The target was a DUF4198 domain-containing protein from Blastopirellula.

Target sequence (possibly a single domain): MSRSMNYGGRWIATSVLLVALLGCGRGNPLGLAPVSGRVTLDGQPLADATISFIPEQGRPSTATTDAEGRFELTTLNPGDGALPGDHKVTVMKYAAYDAEKPYAKLVSLVPAHYVELKTTPLTVTVPKSGDPNVEIALAKK

Starting nanobody (numbered sequentially, like the target): EVQLVESGGGVVQPGGSLRLSCVASRIGSINVMHAWYRQTPGNQRDWLATIYGGTDTYYADSVKGRFTVSRDNAKNTVYLQMNSLRPEDTALYYCRDNVTDYWGQGTLVTVSS

This is the structural model for those sequences.
């Protein structure tokens, strides 16, 4: 029987794992929480819309909806989310810009009260842990 | 309630550069459409550049290649970078929120030797 290495190894394995989780060097100096969700207008996905989450204090977060009306909020870096707390939400979608008419006003494709911070009825509370399933349902007037 | 404040105008020699800023008082108006115009005495405002949506930009032929419109959403600010300035660029420069039809009060650019 060899002098097999004895039990000295059983000490080492348990402590090493703790440090690896902290070594990535990432920062979240604003305490941003991940937020994603979906926007509908009268039950239909609202694509290519601009969504803004506006806190009472601090930086707003924004997103553009995809073909299925889905969004993922950004404050500083893509997908980093929003400040925790209460937000008013605005939704904007306009008709295509016509460069041949540079003086024309754009036509809104959503009811105007959703567009303006003063008039929007939409509010969302962002938990510190984030929210992956925010539902934003618009209705035509 | 919406205020647009232009700044960055001044006196510059031909061939020089200036960057104009347009600060909006309301979140969201920057994310869609803003445009820059200029006006000389006795004339209507001339369109120069538009920024629409995320990164879509459009320019009048007279400034294409010399002027660049951009935005910084974190600062609620739209910029007009003006390079290779000429005496005929002398004008009062305006920013417009093309959704709400608000205009700033303008910032004066003078290009002279």
């Amino acid at each position: 029987m060899s002098r097999s290495m004895n039990y000295g190894g059983r000490w080492i394995a348990t402590s090493v794992l703790l440090v690896a989780l902290l070594g990535c060097g990432r920062g979240n100096p604003l305490g941003l929480a991940p937020v994603s969700g979906r926007v509908t207008l009268d039950g239909q996905p609202l694509a290519d819309a601009t969504i803004s989450f506006i806190p009472e204090q601090g930086r707003p977060s924004t997103a553009t909806t995809d073909a299925e009306g889905r969004f993922e909020l950004t404050t500083l870096n893509p997908g980093d989310g929003a400040l925790p707390g209460d937000h008013k939400v605005t939704v904007m979608k306009y008709a295509a810009y016509d460069a041949e008419k540079p003086y024309a006003k754009l036509v809104s494709l959503v009811p105007a009260h959703y567009v303006e911070l003063k008039t929007t009825p939409l509010t969302v509370t962002v938990p510190k842990s984030g929210d992956p399933n925010v539902e934003i349902a618009l209705a035509k007037k | 309630e919406v205020q647009l404040v232009e700044s960055g105008g001044g006196v510059v020699q031909p061939g020089g550069s200036l960057r104009l800023s347009c600060v909006a008082s309301r979140i969201g108006s920057i994310n869609v459409m803003h445009a820059w115009y200029r006006q000389t005495p006795g004339n209507q405002r001339d369109w120069l550049a538009t920024i629409y949506g995320g990164t879509d930009t459009y320019y009048a032929d007279s400034v294409k290649g010399r002027f660049t419109v951009s935005r910084d959403n974190a600062k609620n600010t739209v910029y007009l970078q003006m390079n290779s300035l000429r005496p005929e660029d002398t004008a009062l420069y305006y920013c417009r929120d093309n959704v709400t039809d608000y205009w700033g009060q303008g910032t004066l650019v003078t290009v002279s030797s």

All structures and binding outcomes here were predicted by computation, not measured.

## Mutant 1: CDR3

Changing the nanobody's asparagine 98 to leucine and valine 99 to alanine was predicted to diminish binding. Neither the start nor the mutant could be placed reliably on the target, so contacts offered no explanation. The starting sequence remained the working design.

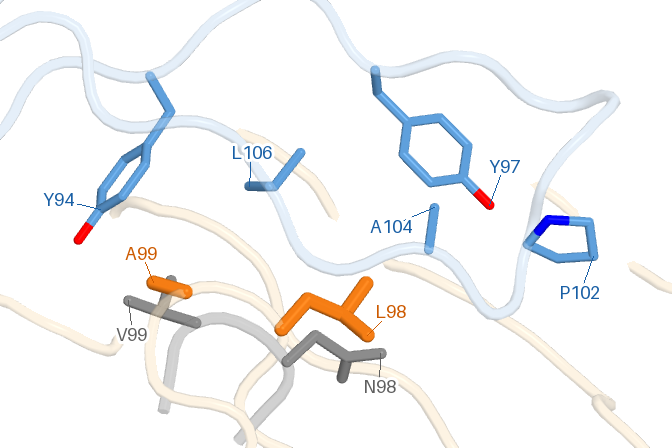
Asparagine 98 to leucine and valine 99 to alanine near target Tyr94, Tyr97 and Leu106, with old side chains gray, new ones orange and target residues blue. Here and below, any dashes link polar atoms that lie close in one sampled model; the text follows the consensus of the predictions, so the two can differ.

## Mutant 2: CDR1 and CDR3

With asparagine 31 to tyrosine and arginine 96 to tyrosine, computed binding went down. The binding mode was still uncertain, leaving no interface against which to interpret the added rings. Both substitutions were dropped.

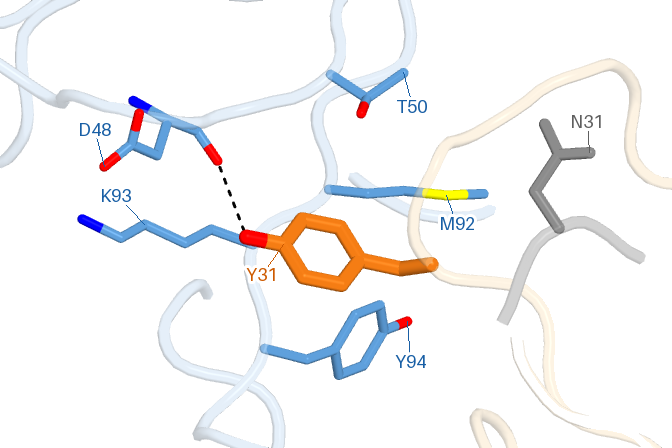
Asparagine 31 to tyrosine near target Thr50, Met92 and Tyr94, with the old binder overlaid on the new pose.

## Mutant 3: CDR1 and CDR3

Serine 29 to tyrosine, valine 32 to phenylalanine and asparagine 98 to leucine were together predicted to boost binding. A credible binding mode emerged, in which Leu98 rested against target Leu106, a natural hydrophobic pairing. Tyr29 only grazed target Ser52 and Leu117, and Phe32 had no consistent partner. Credit could not be divided, and all three entered the working design.

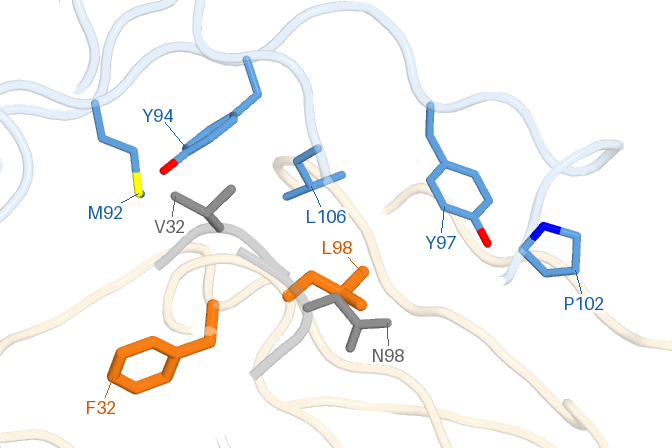
Asparagine 98 to leucine and valine 32 to phenylalanine near target Met92, Tyr94 and Leu106.

## Mutant 4: CDR1 and CDR3

Methionine 33 to alanine plus valine 99 to alanine made the modelled interaction stronger. Met33 had touched target Met92, Tyr94 and Leu106, whereas Ala33 kept only Leu106. Ala99, like the valine, lay against target Tyr94.

The gains appeared nearby: Phe32 reached target Tyr94, while Leu98 met target Tyr97 and formed a backbone-to-backbone hydrogen bond with target Leu106. Smaller side chains may have let the loops settle closer. Both alanines were kept.

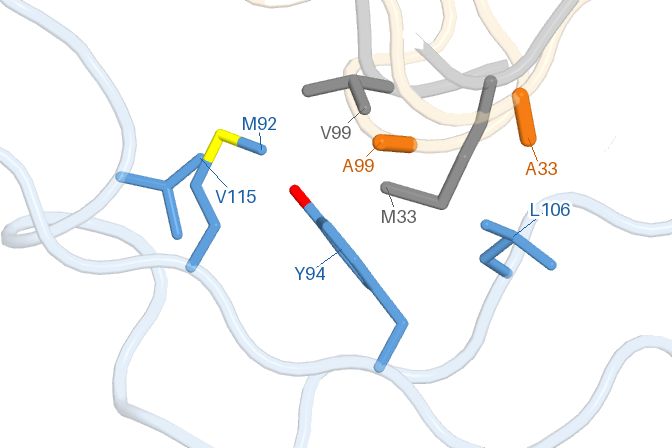
Methionine 33 to alanine and valine 99 to alanine beside target Met92, Tyr94 and Leu106.

## Mutant 5: CDR3

The predicted effect of leucine 98 to valine with alanine 99 to valine was negative. Val98 kept the backbone bond but leaned on target Leu106 instead of Tyr97. Val99 touched Leu106 as well as Tyr94, and Ala33 lost its own contact with Leu106. Adjacent beta-branched residues may have fitted this stretch less well, despite a new salt bridge from Arg26 to target Glu116. The working design was unchanged.

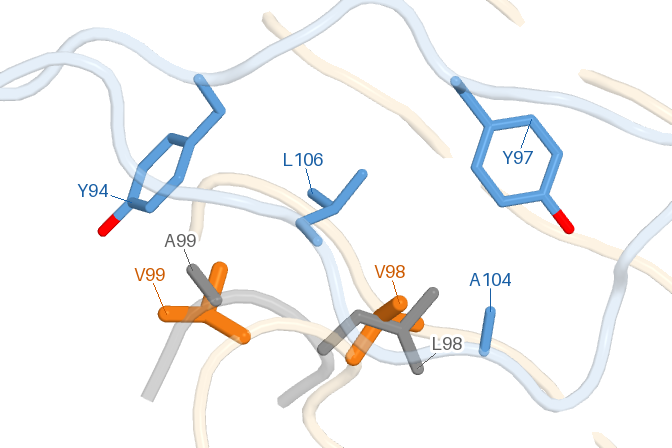
Leucine 98 to valine and alanine 99 to valine near target Tyr94, Tyr97 and Leu106.

## Mutant 6: CDR2 and CDR3

Computed binding went up sharply with threonine 55 to glycine and threonine 100 to arginine. Position 55 made no lasting contact in either form. Thr100 had merely brushed target Glu116, whereas Arg100 lay against target Val115, plausibly using the hydrocarbon part of its long side chain.

In the framework, Glu1 reached target Leu117 and Lys118, though it also approached the like-charged Glu116, and Tyr37 and Trp47 lost some contacts around target Pro102 and Tyr103. Arginine was the more visible contributor, but glycine could have altered the loop's shape. Both were carried forward.

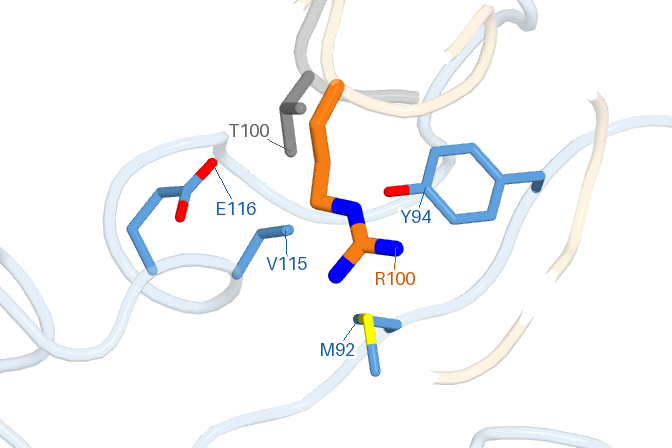
Threonine 100 to arginine near target Val115 and Glu116.

## Mutant 7: CDR2

Tyrosine 52 to tryptophan and aspartate 56 to tyrosine were predicted to destabilize the complex severely. Tyr52 had sat against target Tyr97 and Leu106, and Asp56 had hydrogen-bonded to Tyr97. The mutant had no dependable placement, perhaps because the larger rings crowded that tyrosine. Neither was retained.

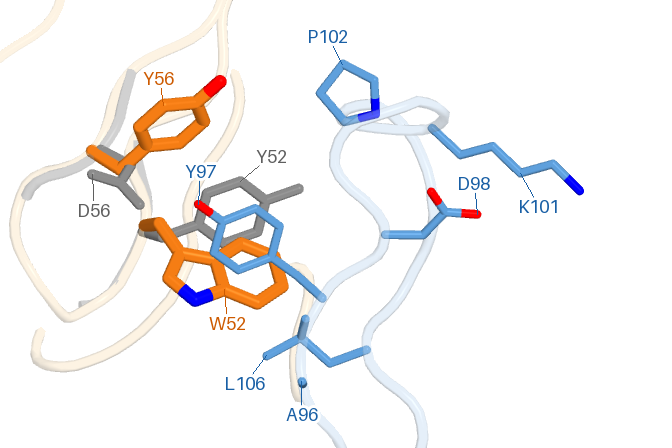
Tyrosine 52 to tryptophan and aspartate 56 to tyrosine, overlaid on the earlier pose near target Tyr97 and Leu106.

## Mutant 8: CDR2 and CDR3

The modelled interaction became much weaker with tyrosine 52 to aspartate, leucine 98 to tyrosine and arginine 100 to leucine. Asp52 kept target Tyr97 but lost Leu106, and Leu100 barely reached target Val115. Tyr98 gave up target Lys105 for Tyr97, Pro102, Ala104 and Leu106, and hydrogen-bonded to the Pro102 backbone. The nanobody shifted, however, so those contacts may have come at the expense of the overall fit. The working design stayed.

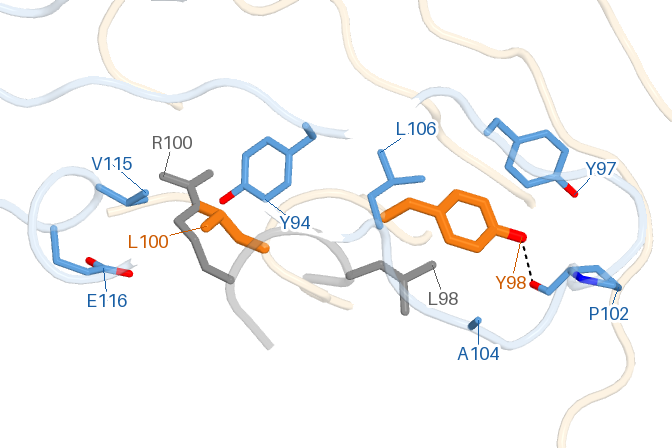
Leucine 98 to tyrosine and arginine 100 to leucine near target Tyr97, Pro102, Leu106 and Val115.

## Mutant 9: CDR1 and CDR2

Phenylalanine 32 to methionine, aspartate 56 to arginine and tyrosine 58 to valine had a strongly negative predicted effect. Met32 held target Tyr94 but lost Met92. Arg56 preserved the hydrogen bond to target Tyr97 despite the charge reversal. Tyr58 had hydrogen-bonded to Tyr97 and covered target Tyr97, Ala99 and Pro102, but valine reached only Pro102. Losing the aromatic rings was the likeliest cost, and the mutant was discarded.

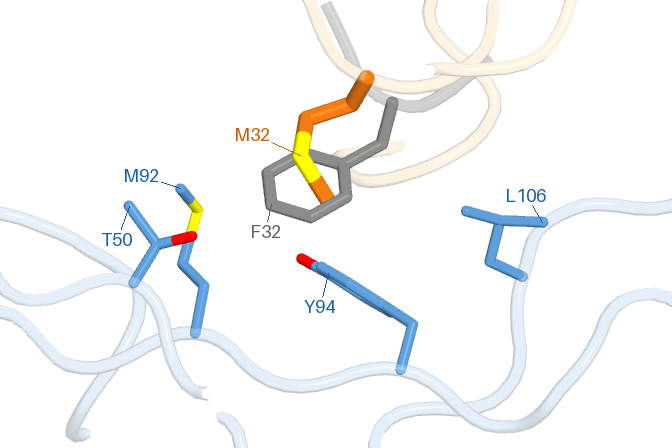
Phenylalanine 32 to methionine beside target Met92 and Tyr94.

## Mutant 10: CDR1 and CDR2

Asparagine 31 to phenylalanine with aspartate 56 to asparagine was predicted to stabilize the complex. Neither residue at 31 engaged the target consistently. Asn56 packed less against target Tyr97 but kept the hydrogen bond, which evidently needed no charge.

The backbone of the nanobody's Ala99 gained a hydrogen bond to target Tyr94, and Glu1 left target Glu116 and Leu117. Those changes had also accompanied mutant 9, so they did not explain the gain on their own. This became the working design.

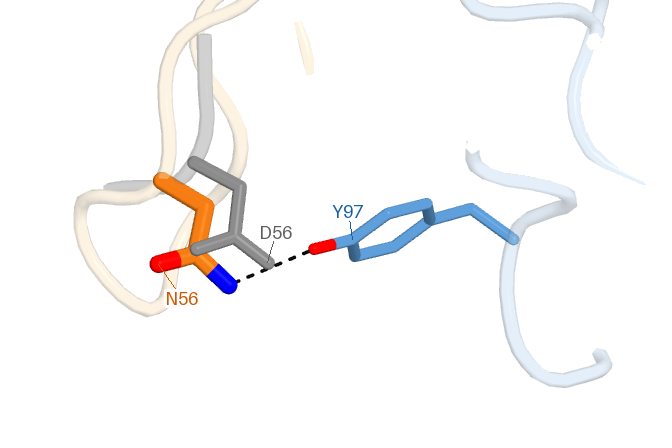
Aspartate 56 to asparagine beside target Tyr97.

## Mutant 11: CDR1

Computed binding went down after isoleucine 27 to leucine, glycine 28 to arginine and isoleucine 30 to leucine. Position 27 lost a faint contact with target Pro60, which Arg28 only skimmed, as glycine had. Leu30 met target Thr50 and Met92 just like Ile30. Such similar contacts did not account for the decline, and the substitutions were set aside.

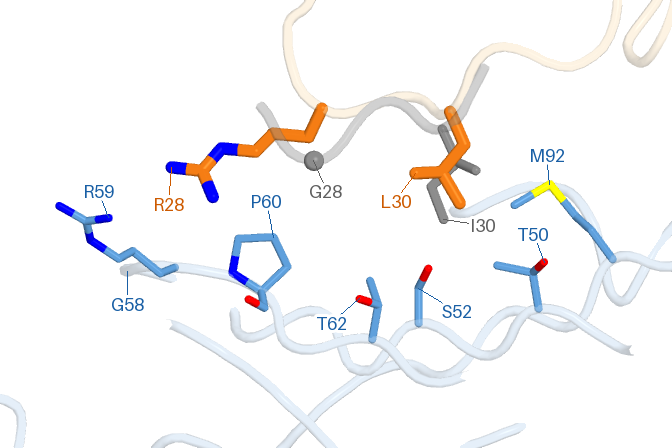
Glycine 28 to arginine and isoleucine 30 to leucine near target Thr50, Pro60 and Met92.

## Mutant 12: CDR1 and CDR2

Phenylalanine 32 to tyrosine and asparagine 56 to serine were predicted to diminish binding. Tyr32 stayed on target Met92 and Tyr94 and added a hydrogen bond to target Thr50, while Ser56 still bonded to target Tyr97. Contacts alone gave no reason, although burying a hydroxyl can cost more than its hydrogen bond repays. Neither was adopted.

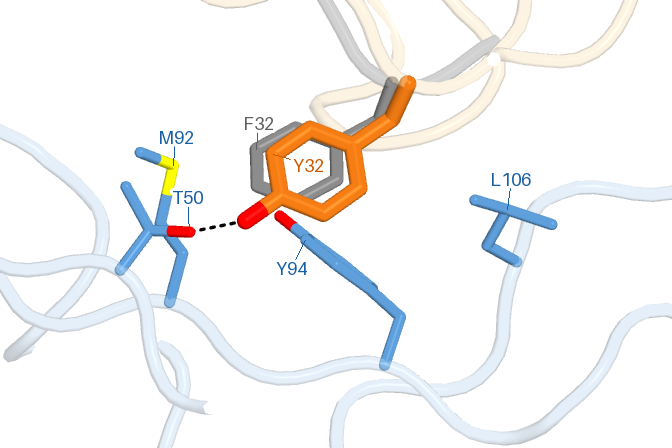
Phenylalanine 32 to tyrosine near target Thr50, Met92 and Tyr94.

## Mutant 13: CDR2 and CDR3

Threonine 50 to isoleucine with leucine 98 to glycine left the modelled interaction far weaker, and no reliable binding mode remained. The nanobody's Thr50 had hydrogen-bonded to the backbone of target Pro102, which an isoleucine side chain cannot do. Leu98 had rested on target Lys105 and paired backbones with Leu106; glycine removed that side chain and probably loosened the loop. Either could have been responsible, and the working design stood.

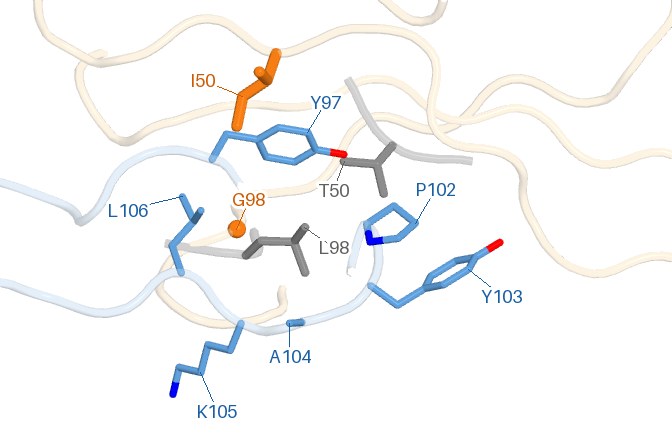
Threonine 50 to isoleucine and leucine 98 to glycine near target Pro102, Lys105 and Leu106.

## Mutant 14: CDR1 and CDR2

The predicted effect was negative for phenylalanine 32 to tyrosine with asparagine 56 to threonine. Tyr32 again bonded to target Thr50, but Thr56 hardly reached target Tyr97, and Tyr58 also lost its hydrogen bond there. Tyr32 was never tested without a change at 56, so its own effect remained unresolved. Both were rejected.

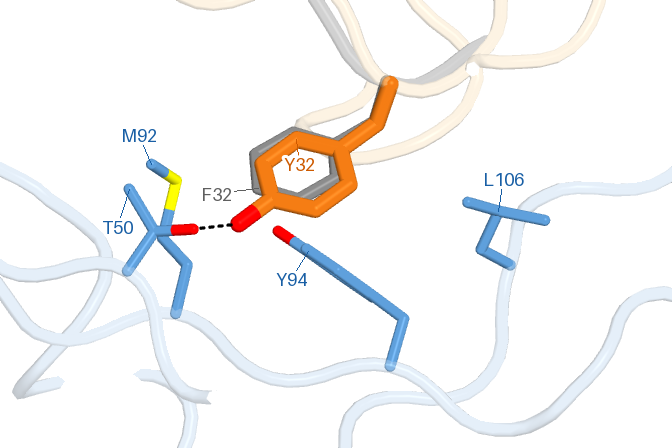
Phenylalanine 32 to tyrosine beside target Thr50, Met92 and Tyr94.

## Mutant 15: CDR1

With isoleucine 27 to tyrosine, isoleucine 30 to valine and phenylalanine 32 to asparagine, computed binding went down steeply. Tyr27 gained contacts from target Ile54 to Pro60, including hydrogen bonds to the backbone. Val30 traded target Thr50 for Thr62, and Asn32 bonded to target Thr50 while still touching Met92 and Tyr94.

The nanobody also moved: Ala33 left target Leu106, and the nanobody's Thr50 lost its bond to target Pro102. The new CDR1 contacts may have pulled it off a better fit, and none of the substitutions was kept.

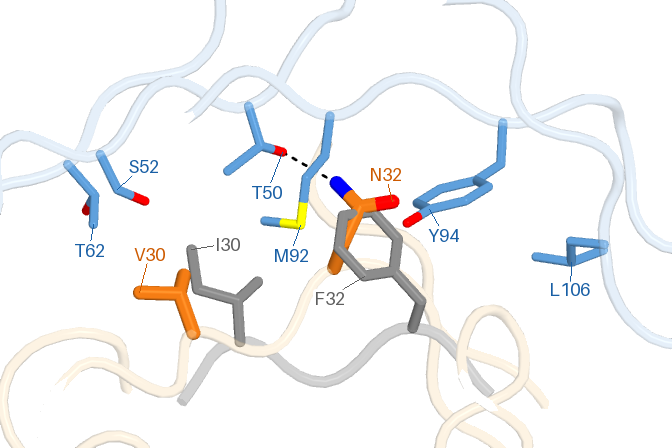
Isoleucine 30 to valine and phenylalanine 32 to asparagine near target Thr50, Thr62, Met92 and Tyr94.

## What the predictions favored

Mutant 10 was the best design overall, with a confidently modelled interface and far stronger predicted binding than the start.

Final sequence: EVQLVESGGGVVQPGGSLRLSCVASRIGYIFFAHAWYRQTPGNQRDWLATIYGGGNTYYADSVKGRFTVSRDNAKNTVYLQMNSLRPEDTALYYCRDLARDYWGQGTLVTVSS

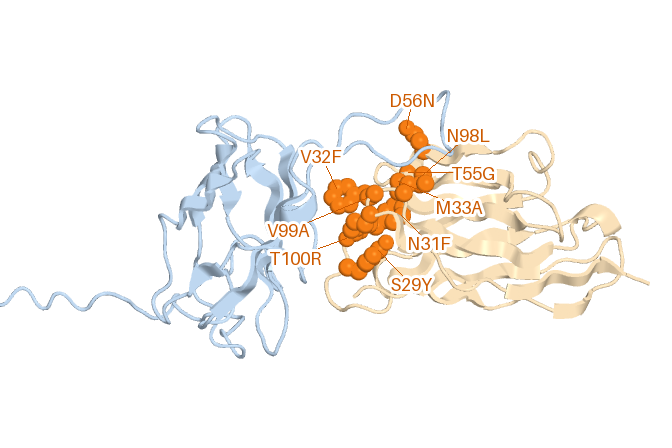
The final complex, with the target pale blue, the nanobody pale orange and side chains that differ from the start as orange spheres.

Since substitutions always came in groups, the preferences at individual positions were inferences. Against target Met92, Tyr94 and Leu106, the predictions favored hydrophobic Ile30 and Phe32 alongside small alanines at 33 and 99. In CDR3 they favored Leu98, pairing backbones with target Leu106, and a long arginine at 100 reaching target Met92 and Val115. The nanobody's Asp101 and Tyr102 met target Lys105 and Glu116, respectively.

Around target Tyr97, they favored tyrosines at 52 and 58 and a modest hydrogen-bonding side chain, asparagine, at 56. Target Pro102 and Tyr103 were held by the hydroxyls of the nanobody's Thr50 and Tyr37 and the ring of Trp47.

They disfavored mutants that added bulk at 52 and 56, removed the rings at 32, 52 or 58, or replaced Thr50 or Leu98. Extra contacts were no guide when they came with a shift of the whole nanobody.